# Side-chain swaps in a minibinder against ribonuclease VapC

How can a binder cover a greasy patch while also satisfying the charges around it? This site on ribonuclease VapC, from Pseudomonadota, is a mostly helical surface where leucine, alanine and tryptophan lie beside acidic and basic side chains. The candidate partner is a three-helix minibinder of 67 residues. Every structure and effect described here is predicted, and none comes from a measurement.

Target sequence: MGNEPVIVLDTHALVWWLTGGSALSHAAKQAIAEAAQEAPVVVSAISILEIVTAVRRGRLQFARLVERWLADAHLLPELCFAPVSAEIAQLAGSLGQELHGDPADRIIAATAIILGCSLVTADEKLRTCRALTTVW

Starting binder: DEEEEDEKKLEKIIDKVFEERKIGEAGRKFMFKLIKRVFKASDEQAKRFVELAREILRKRLGIKEAQ

Co-folded model of the target and the binder:
Amino acid sequence: MGNEPVIVLDTHALVWWLTGGSALSHAAKQAIAEAAQEAPVVVSAISILEIVTAVRRGRLQFARLVERWLADAHLLPELCFAPVSAEIAQLAGSLGQELHGDPADRIIAATAIILGCSLVTADEKLRTCRALTTVW
Amino acid sequence: DEEEEDEKKLEKIIDKVFEERKIGEAGRKFMFKLIKRVFKASDEQAKRFVELAREILRKRLGIKEAQ
């Protein structure tokens, strides 16, 4: 398997995908299923920070320790956690004019742009960003 | 039966990868090596066990298949 990645998931989409949540739209489910057949689905490493933080704050709960849940996710061949490179961080900083919010959103967006991927996201700020192709 | 024992062995292998702090591709390569050792498997036989491990991982994560 040497195919280039096709999609990036934001943090909510990843959690919904992996926990079977009904919050994924029909289009998001289909896009993930199709992309996973061709190449790994990409998630930014910043989503790991978001997930661990959400668990620590009590806003997200798993049946197992979050470390075990993440370890299992790391073993899935259809899932790739992309590091936050200097190039991605620099672009994320530059996106601040269009994306005013959370640095994690800018890093996820920059990851999708740098990799040439569509971004699976329900977030309206990201869906209206001119630099992104989004699926929901 | 034999399939239940295979699944138990694979669960232990997955846990060992966690204990060794292997992640991503390094973790998958380590898991493949352990599968070959534990099941005394050729590369070809080990591929079948890798697929079973993938199904165990998906179940542990809570993934529901859109079938």

Each mutant is made from the best design so far, called the baseline, and is compared with it. All swaps are in the binder.

## L61R

What happens when arginine replaces Leu61, which rests on the target's Trp69, Asp72, Ala73 and Leu76 from helix 3 and makes a backbone hydrogen bond to Trp69?

The mutant ranks far worse and has no reliable binding pose. A long, charged side chain probably fits badly in this largely nonpolar spot.

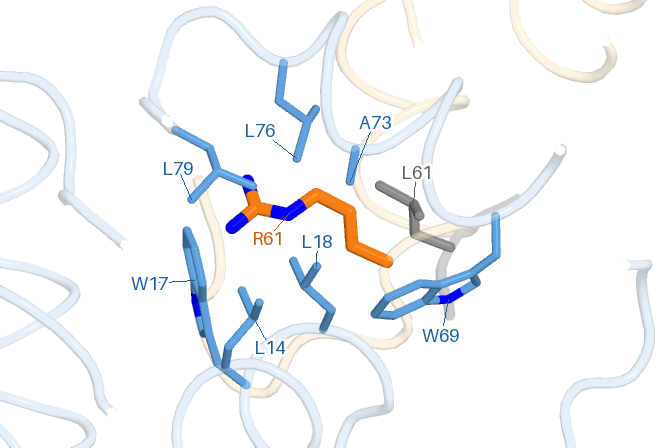
L61R is overlaid on the earlier pose, with the old side chain gray, the new one orange and target residues, including Leu18, Trp69 and Leu76, blue. These views use one predicted model apiece and draw its polar contacts as dashes; the discussion ignores those that don't recur across predictions.

## G24K and K64G

Can two loop residues trade identities, when Gly24 grazes the target's His74 and Lys64 lies against its Gly20?

Predicted binding is greatly reduced, and the binder cannot be placed with confidence. Crowding at position 24 or lost packing at 64 could be responsible.

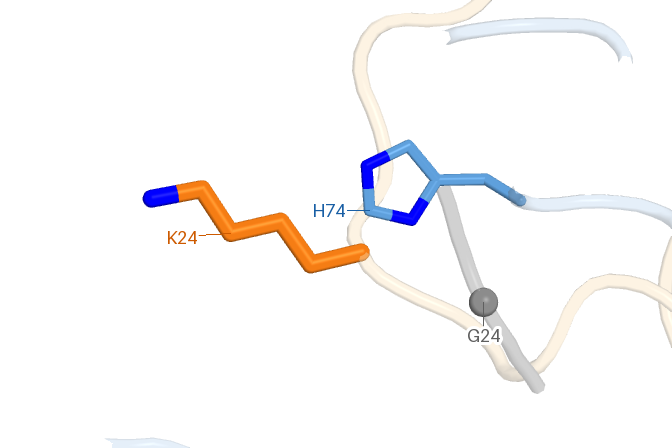
G24K is laid onto the earlier pose beside target His74.

## R28D

In helix 2, Arg28 hydrogen-bonds to the backbone of target His74 and leans on Leu75 and Pro77. How does aspartate compare?

It gives a poorer predicted binder. Asp28 scarcely reaches Pro77, and the pose shifts: binder Phe18 leaves target Glu67 and Arg68, while binder Leu57 picks up target Leu76. Aspartate probably lacks both the reach and the hydrogen-bond donors needed here.

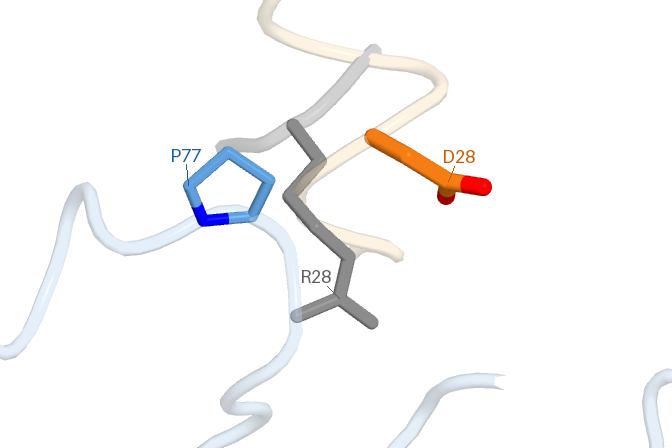
R28D is shown near target Pro77, with the old binder laid onto the new pose.

## D15Y and L57F

Asp15 in helix 1 forms a salt bridge with target Arg68, and Leu57 in helix 3 meets target Asp72 and Leu75. What if both become aromatic?

The pair is predicted to be very harmful, leaving no dependable pose. The missing charge, the added bulk or both may be to blame.

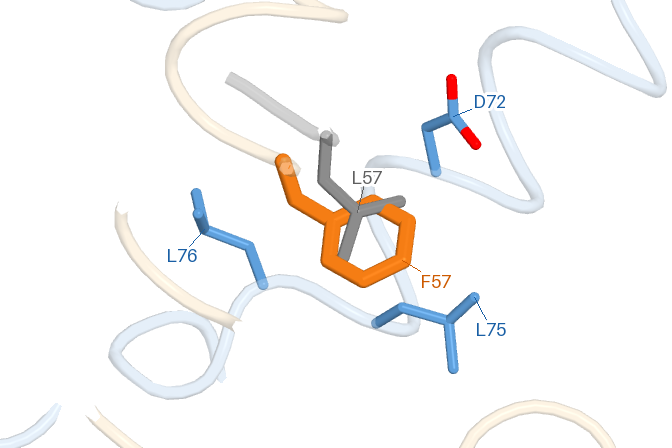
L57F appears with target Asp72, Leu75 and Leu76.

## V17A and R54P

Val17 in helix 1 touches target Leu75, while Arg54 in helix 3 lies on target Pro77 and pairs with Glu78. What do alanine and proline do in their places?

This mutant ranks far worse, and its placement is uncertain. Proline may distort the helix as well as removing a salt bridge, but alanine's smaller surface could also contribute.

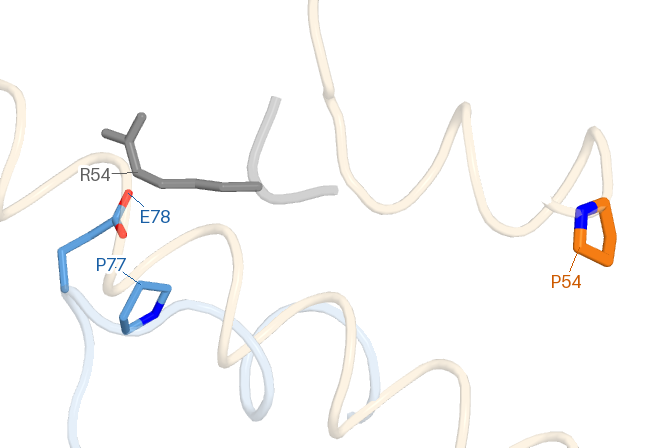
R54P is superimposed on the earlier pose by target Pro77 and Glu78.

## R58K and L61Y

On helix 3, Arg58 pairs with target Glu78, and Leu61 covers the patch around target Trp69. How do lysine and tyrosine fare there?

They make a much poorer predicted binder with no trustworthy pose. Lysine keeps the charge, so the bulky tyrosine is the likelier cause, although the two effects are not separated.

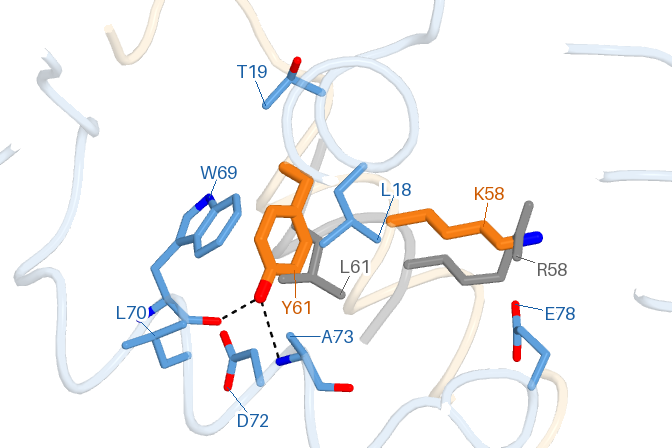
L61Y and R58K are shown with target residues including Trp69, Asp72 and Glu78.

## G24N

What does asparagine do in place of the loop's Gly24, which only brushes target His74?

Predicted binding is reduced, even though Asn24 forms a hydrogen bond to His74. The contacts do not explain the loss; perhaps the loop needs the backbone angles that glycine allows.

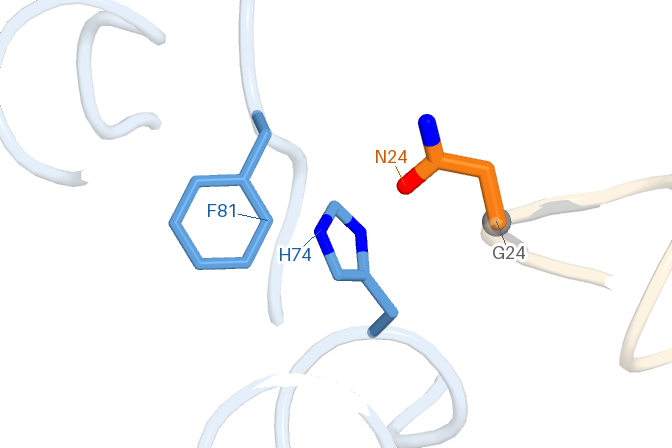
G24N is drawn with target His74 and Phe81.

## L57I

Leu57 sits against target Asp72 and Leu75. Does its isomer, isoleucine, behave differently?

Predicted binding is essentially unchanged. Ile57 keeps both contacts and adds target Leu76, which suggests that either aliphatic shape fits. The baseline keeps leucine.

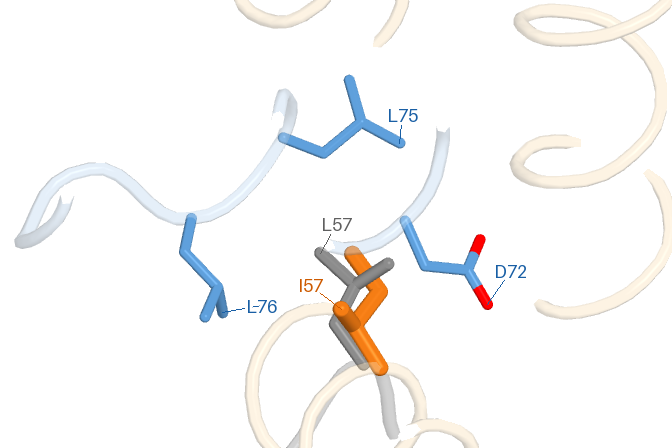
L57I faces target Asp72, Leu75 and Leu76.

## L61W

How does tryptophan suit the place Leu61 occupies against target Trp69, Asp72, Ala73 and Leu76?

The mutant ranks worse, and no convincing pose emerges. Hydrophobicity alone seems insufficient: like arginine and tyrosine, tryptophan may be too large for the space.

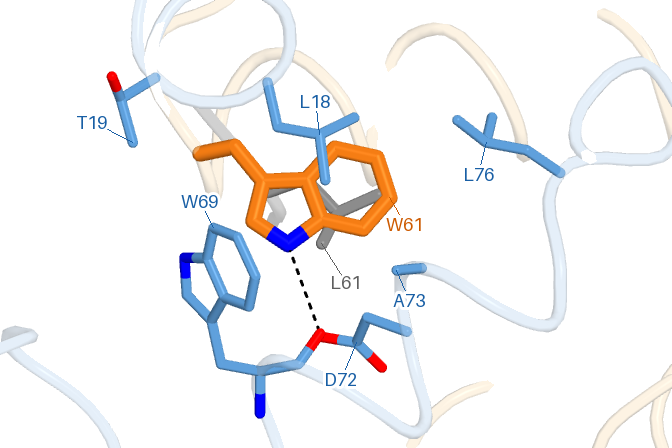
L61W is shown among target residues including Leu18, Trp69, Ala73 and Leu76.

## I23T

The loop residue Ile23 rests on target His74. What follows from a swap to the smaller, more polar threonine?

Predicted binding is improved, and this mutant becomes the baseline. Thr23 hardly touches His74, but binder Gly24 gains a backbone-to-backbone hydrogen bond with it, and binder Leu57 reaches target Leu76. The smaller side chain may let the loop settle closer.

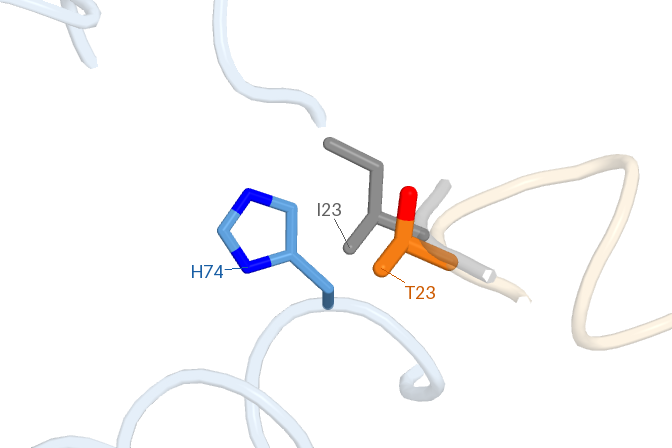
I23T is pictured beside target His74.

## E44K and R58Y

In helix 3, Glu44 has no lasting target contact, and Arg58 forms a salt bridge with target Glu78. What if they become lysine and tyrosine?

The result is a better predicted binder, and both swaps are carried forward. Tyr58 lies against target Leu76 and Glu78 and hydrogen-bonds to the latter, while Lys44 still has no steady partner. The ring's combination of packing and polar bonding plausibly explains the gain, but the charge reversal at 44 could matter too.

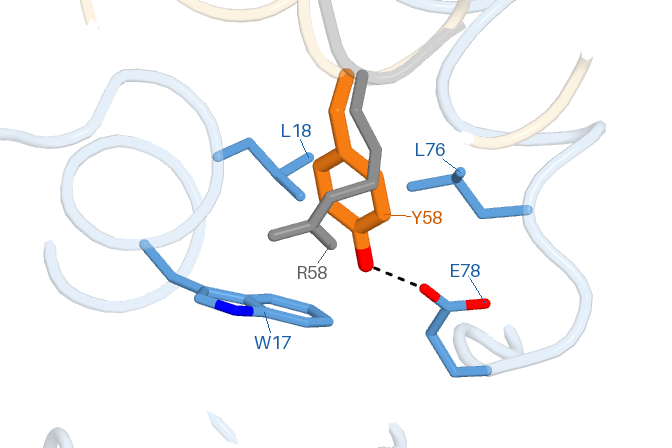
R58Y appears with target Trp17, Leu18, Leu76 and Glu78.

## R54Y

Arg54 also pairs with target Glu78, besides touching Pro77. How does tyrosine do here?

It is predicted to be very harmful. Tyr54 keeps Pro77 but loses the salt bridge, and the binder shifts. Its Phe18 leaves target Glu67 and Arg68 for His74, and its Arg28 comes off target Leu75. New packing by binder Thr23 and Arg60 does not make up for this. With Arg58 already replaced, Arg54 probably supplies the positive charge that Glu78 needs.

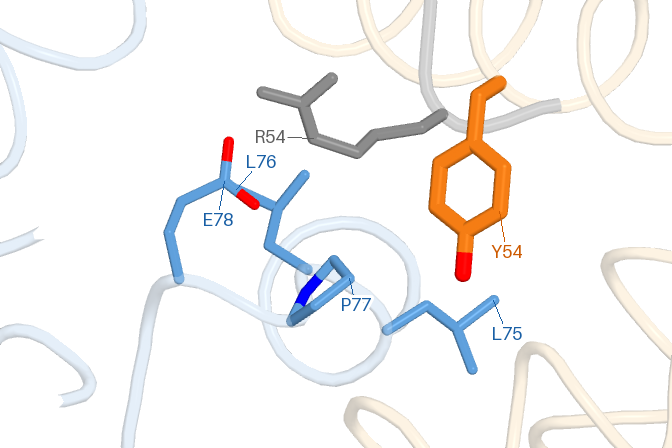
R54Y is drawn with target Leu75, Leu76, Pro77 and Glu78.

## T23E and L57I

Thr23 skims target His74, and Leu57 now contacts target Asp72, Leu75 and Leu76. What comes of glutamate at 23 with isoleucine at 57?

The mutant ranks far worse. Both positions keep their contacts, and binder Ile63 even gains one with target Thr19, so the contacts offer no explanation. Since L57I alone is neutral in the starting design, suspicion falls on the charged Glu23.

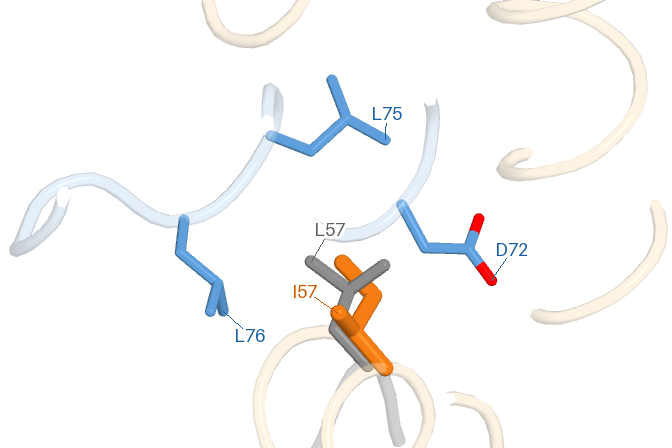
L57I is seen next to target Asp72, Leu75 and Leu76.

## G24S and R54E

Gly24 lightly touches target His74 and Leu75, while Arg54 engages target Pro77 and Glu78. What is the effect of serine and glutamate, respectively?

Predicted binding is sharply reduced. Ser24 makes a backbone hydrogen bond with His74, and Glu54 stays on Pro77 without the salt bridge. Placing an acid near Glu78 is a likely cost, though losing glycine may add to it.

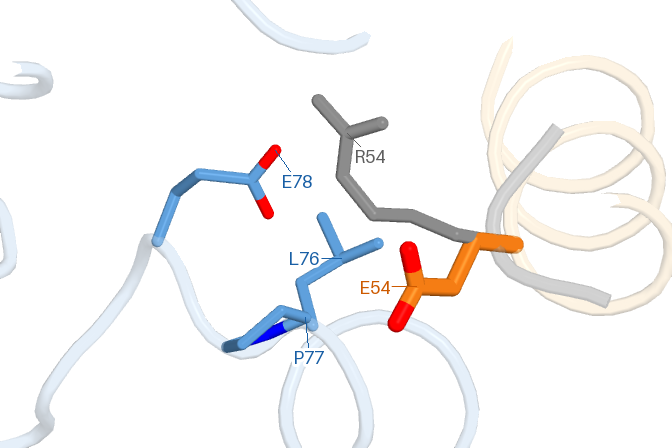
R54E is shown by target Leu76, Pro77 and Glu78.

## E11D and I63R

Glu11 in helix 1 just reaches target Arg64, and Ile63, in the loop after helix 3, only grazes target Thr19. What if they become aspartate and arginine?

Together the swaps are predicted to be helpful, and both join the baseline. Asp11 remains marginal, whereas Arg63 lies along Thr19 and hydrogen-bonds to the backbone of target Trp17. Binder Arg60 also gains packing against target Asp72. The new anchor at 63 looks the likelier source of the gain, but neither swap is tested alone.

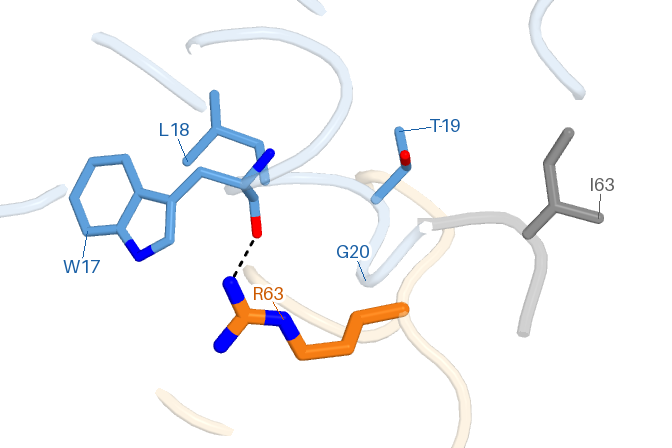
I63R is shown with target Trp17, Leu18, Thr19 and Gly20, with the old binder overlaid on the new pose.

## K47Q and L57I

Lys47 in helix 3 has no steady target partner, and Leu57 covers target Asp72, Leu75 and Leu76. Do glutamine and isoleucine alter anything?

The mutant ranks about the same and is not kept. Gln47 likewise finds no partner, and Ile57 retains all three contacts. Binder Arg60 loses its packing on Asp72, apparently at little cost.

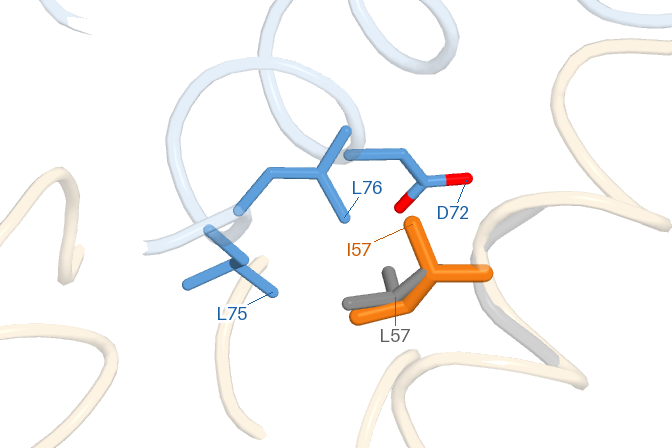
L57I is displayed against target Asp72, Leu75 and Leu76.

## L57I on the updated baseline

With Leu57 still against target Asp72, Leu75 and Leu76, what does isoleucine do by itself?

The swap is predicted to be harmless but brings no gain, so leucine stays. Ile57 touches the same three residues, again suggesting that the position of the branch matters little.

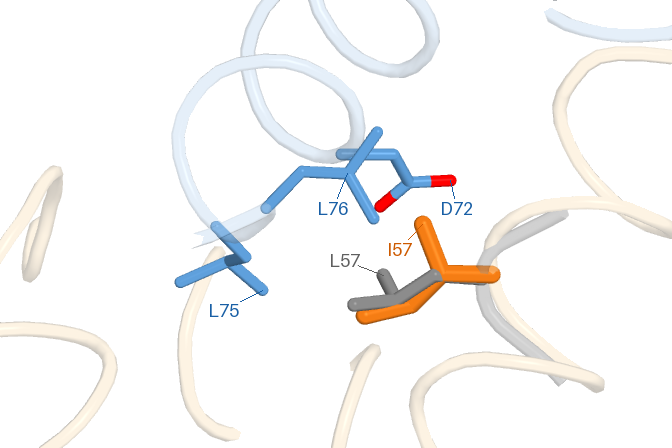
Target Asp72, Leu75 and Leu76 are drawn around L57I.

## G24S and L61F

Gly24 brushes target His74 and Leu75, while Leu61 nestles among target Leu18, Trp69, Asp72, Ala73 and Leu76. How does serine at 24 combine with phenylalanine at 61?

This is a far poorer predicted binder. Ser24 makes the same faint contacts as glycine. Phe61 keeps leucine's neighbors but loses the backbone hydrogen bond to Trp69, perhaps because the ring pushes the helix end away. Either swap could be responsible, since single swaps at both positions also rank worse.

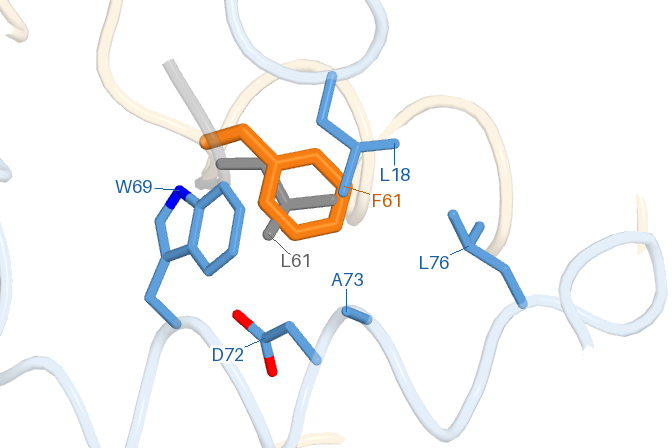
L61F is shown with target Leu18, Trp69, Asp72, Ala73 and Leu76.

## E11D, I23T, E44K, R58Y and I63R together

The best design overall carries these five swaps. It ranks far better than the starting binder, and its interface is predicted with confidence.

Final binder: DEEEEDEKKLDKIIDKVFEERKTGEAGRKFMFKLIKRVFKASDKQAKRFVELAREILYKRLGRKEAQ

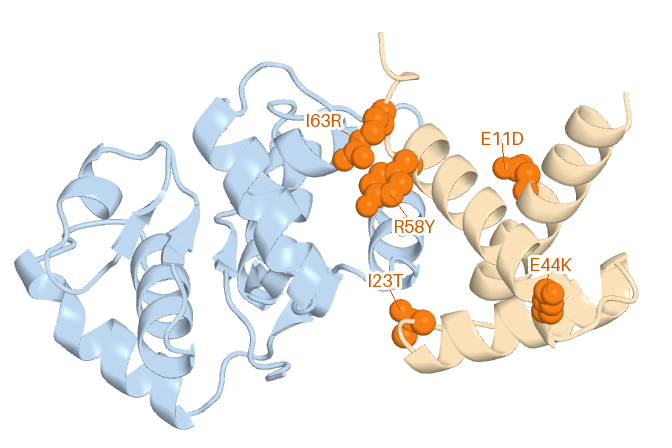
The whole final complex shows the target in pale blue and the binder in pale orange, with side chains that differ from the start as orange spheres.

What, then, does this target want from a binder?

At the center, the predictions favor medium-sized aliphatic side chains. Binder Leu61 fills the patch around target Trp69, and either leucine or isoleucine at 57 covers target Leu75 and Leu76. The binder's Val17 and Phe18 extend the packing, while its Asp15 and Arg60 pair with target Arg68 and Asp72, though none of these four is tested alone.

Around the rim, the predictions favor long side chains that donate hydrogen bonds: Arg28 for the target backbone at His74 and Leu76, and Arg54 for the charge of target Glu78. Binder Tyr58 and Arg63 each combine packing with a hydrogen bond, although each arrives with a second swap. In the binder loop facing target His74, small residues do best, namely threonine at 23 and glycine at 24.

The changes to avoid, by the same predictions, are larger residues at 61, aspartate at 28, loss of the positive charge at 54, a side chain at 24 and probably glutamate at 23. An added contact is not enough by itself, since a mutant can gain a hydrogen bond and still rank worse.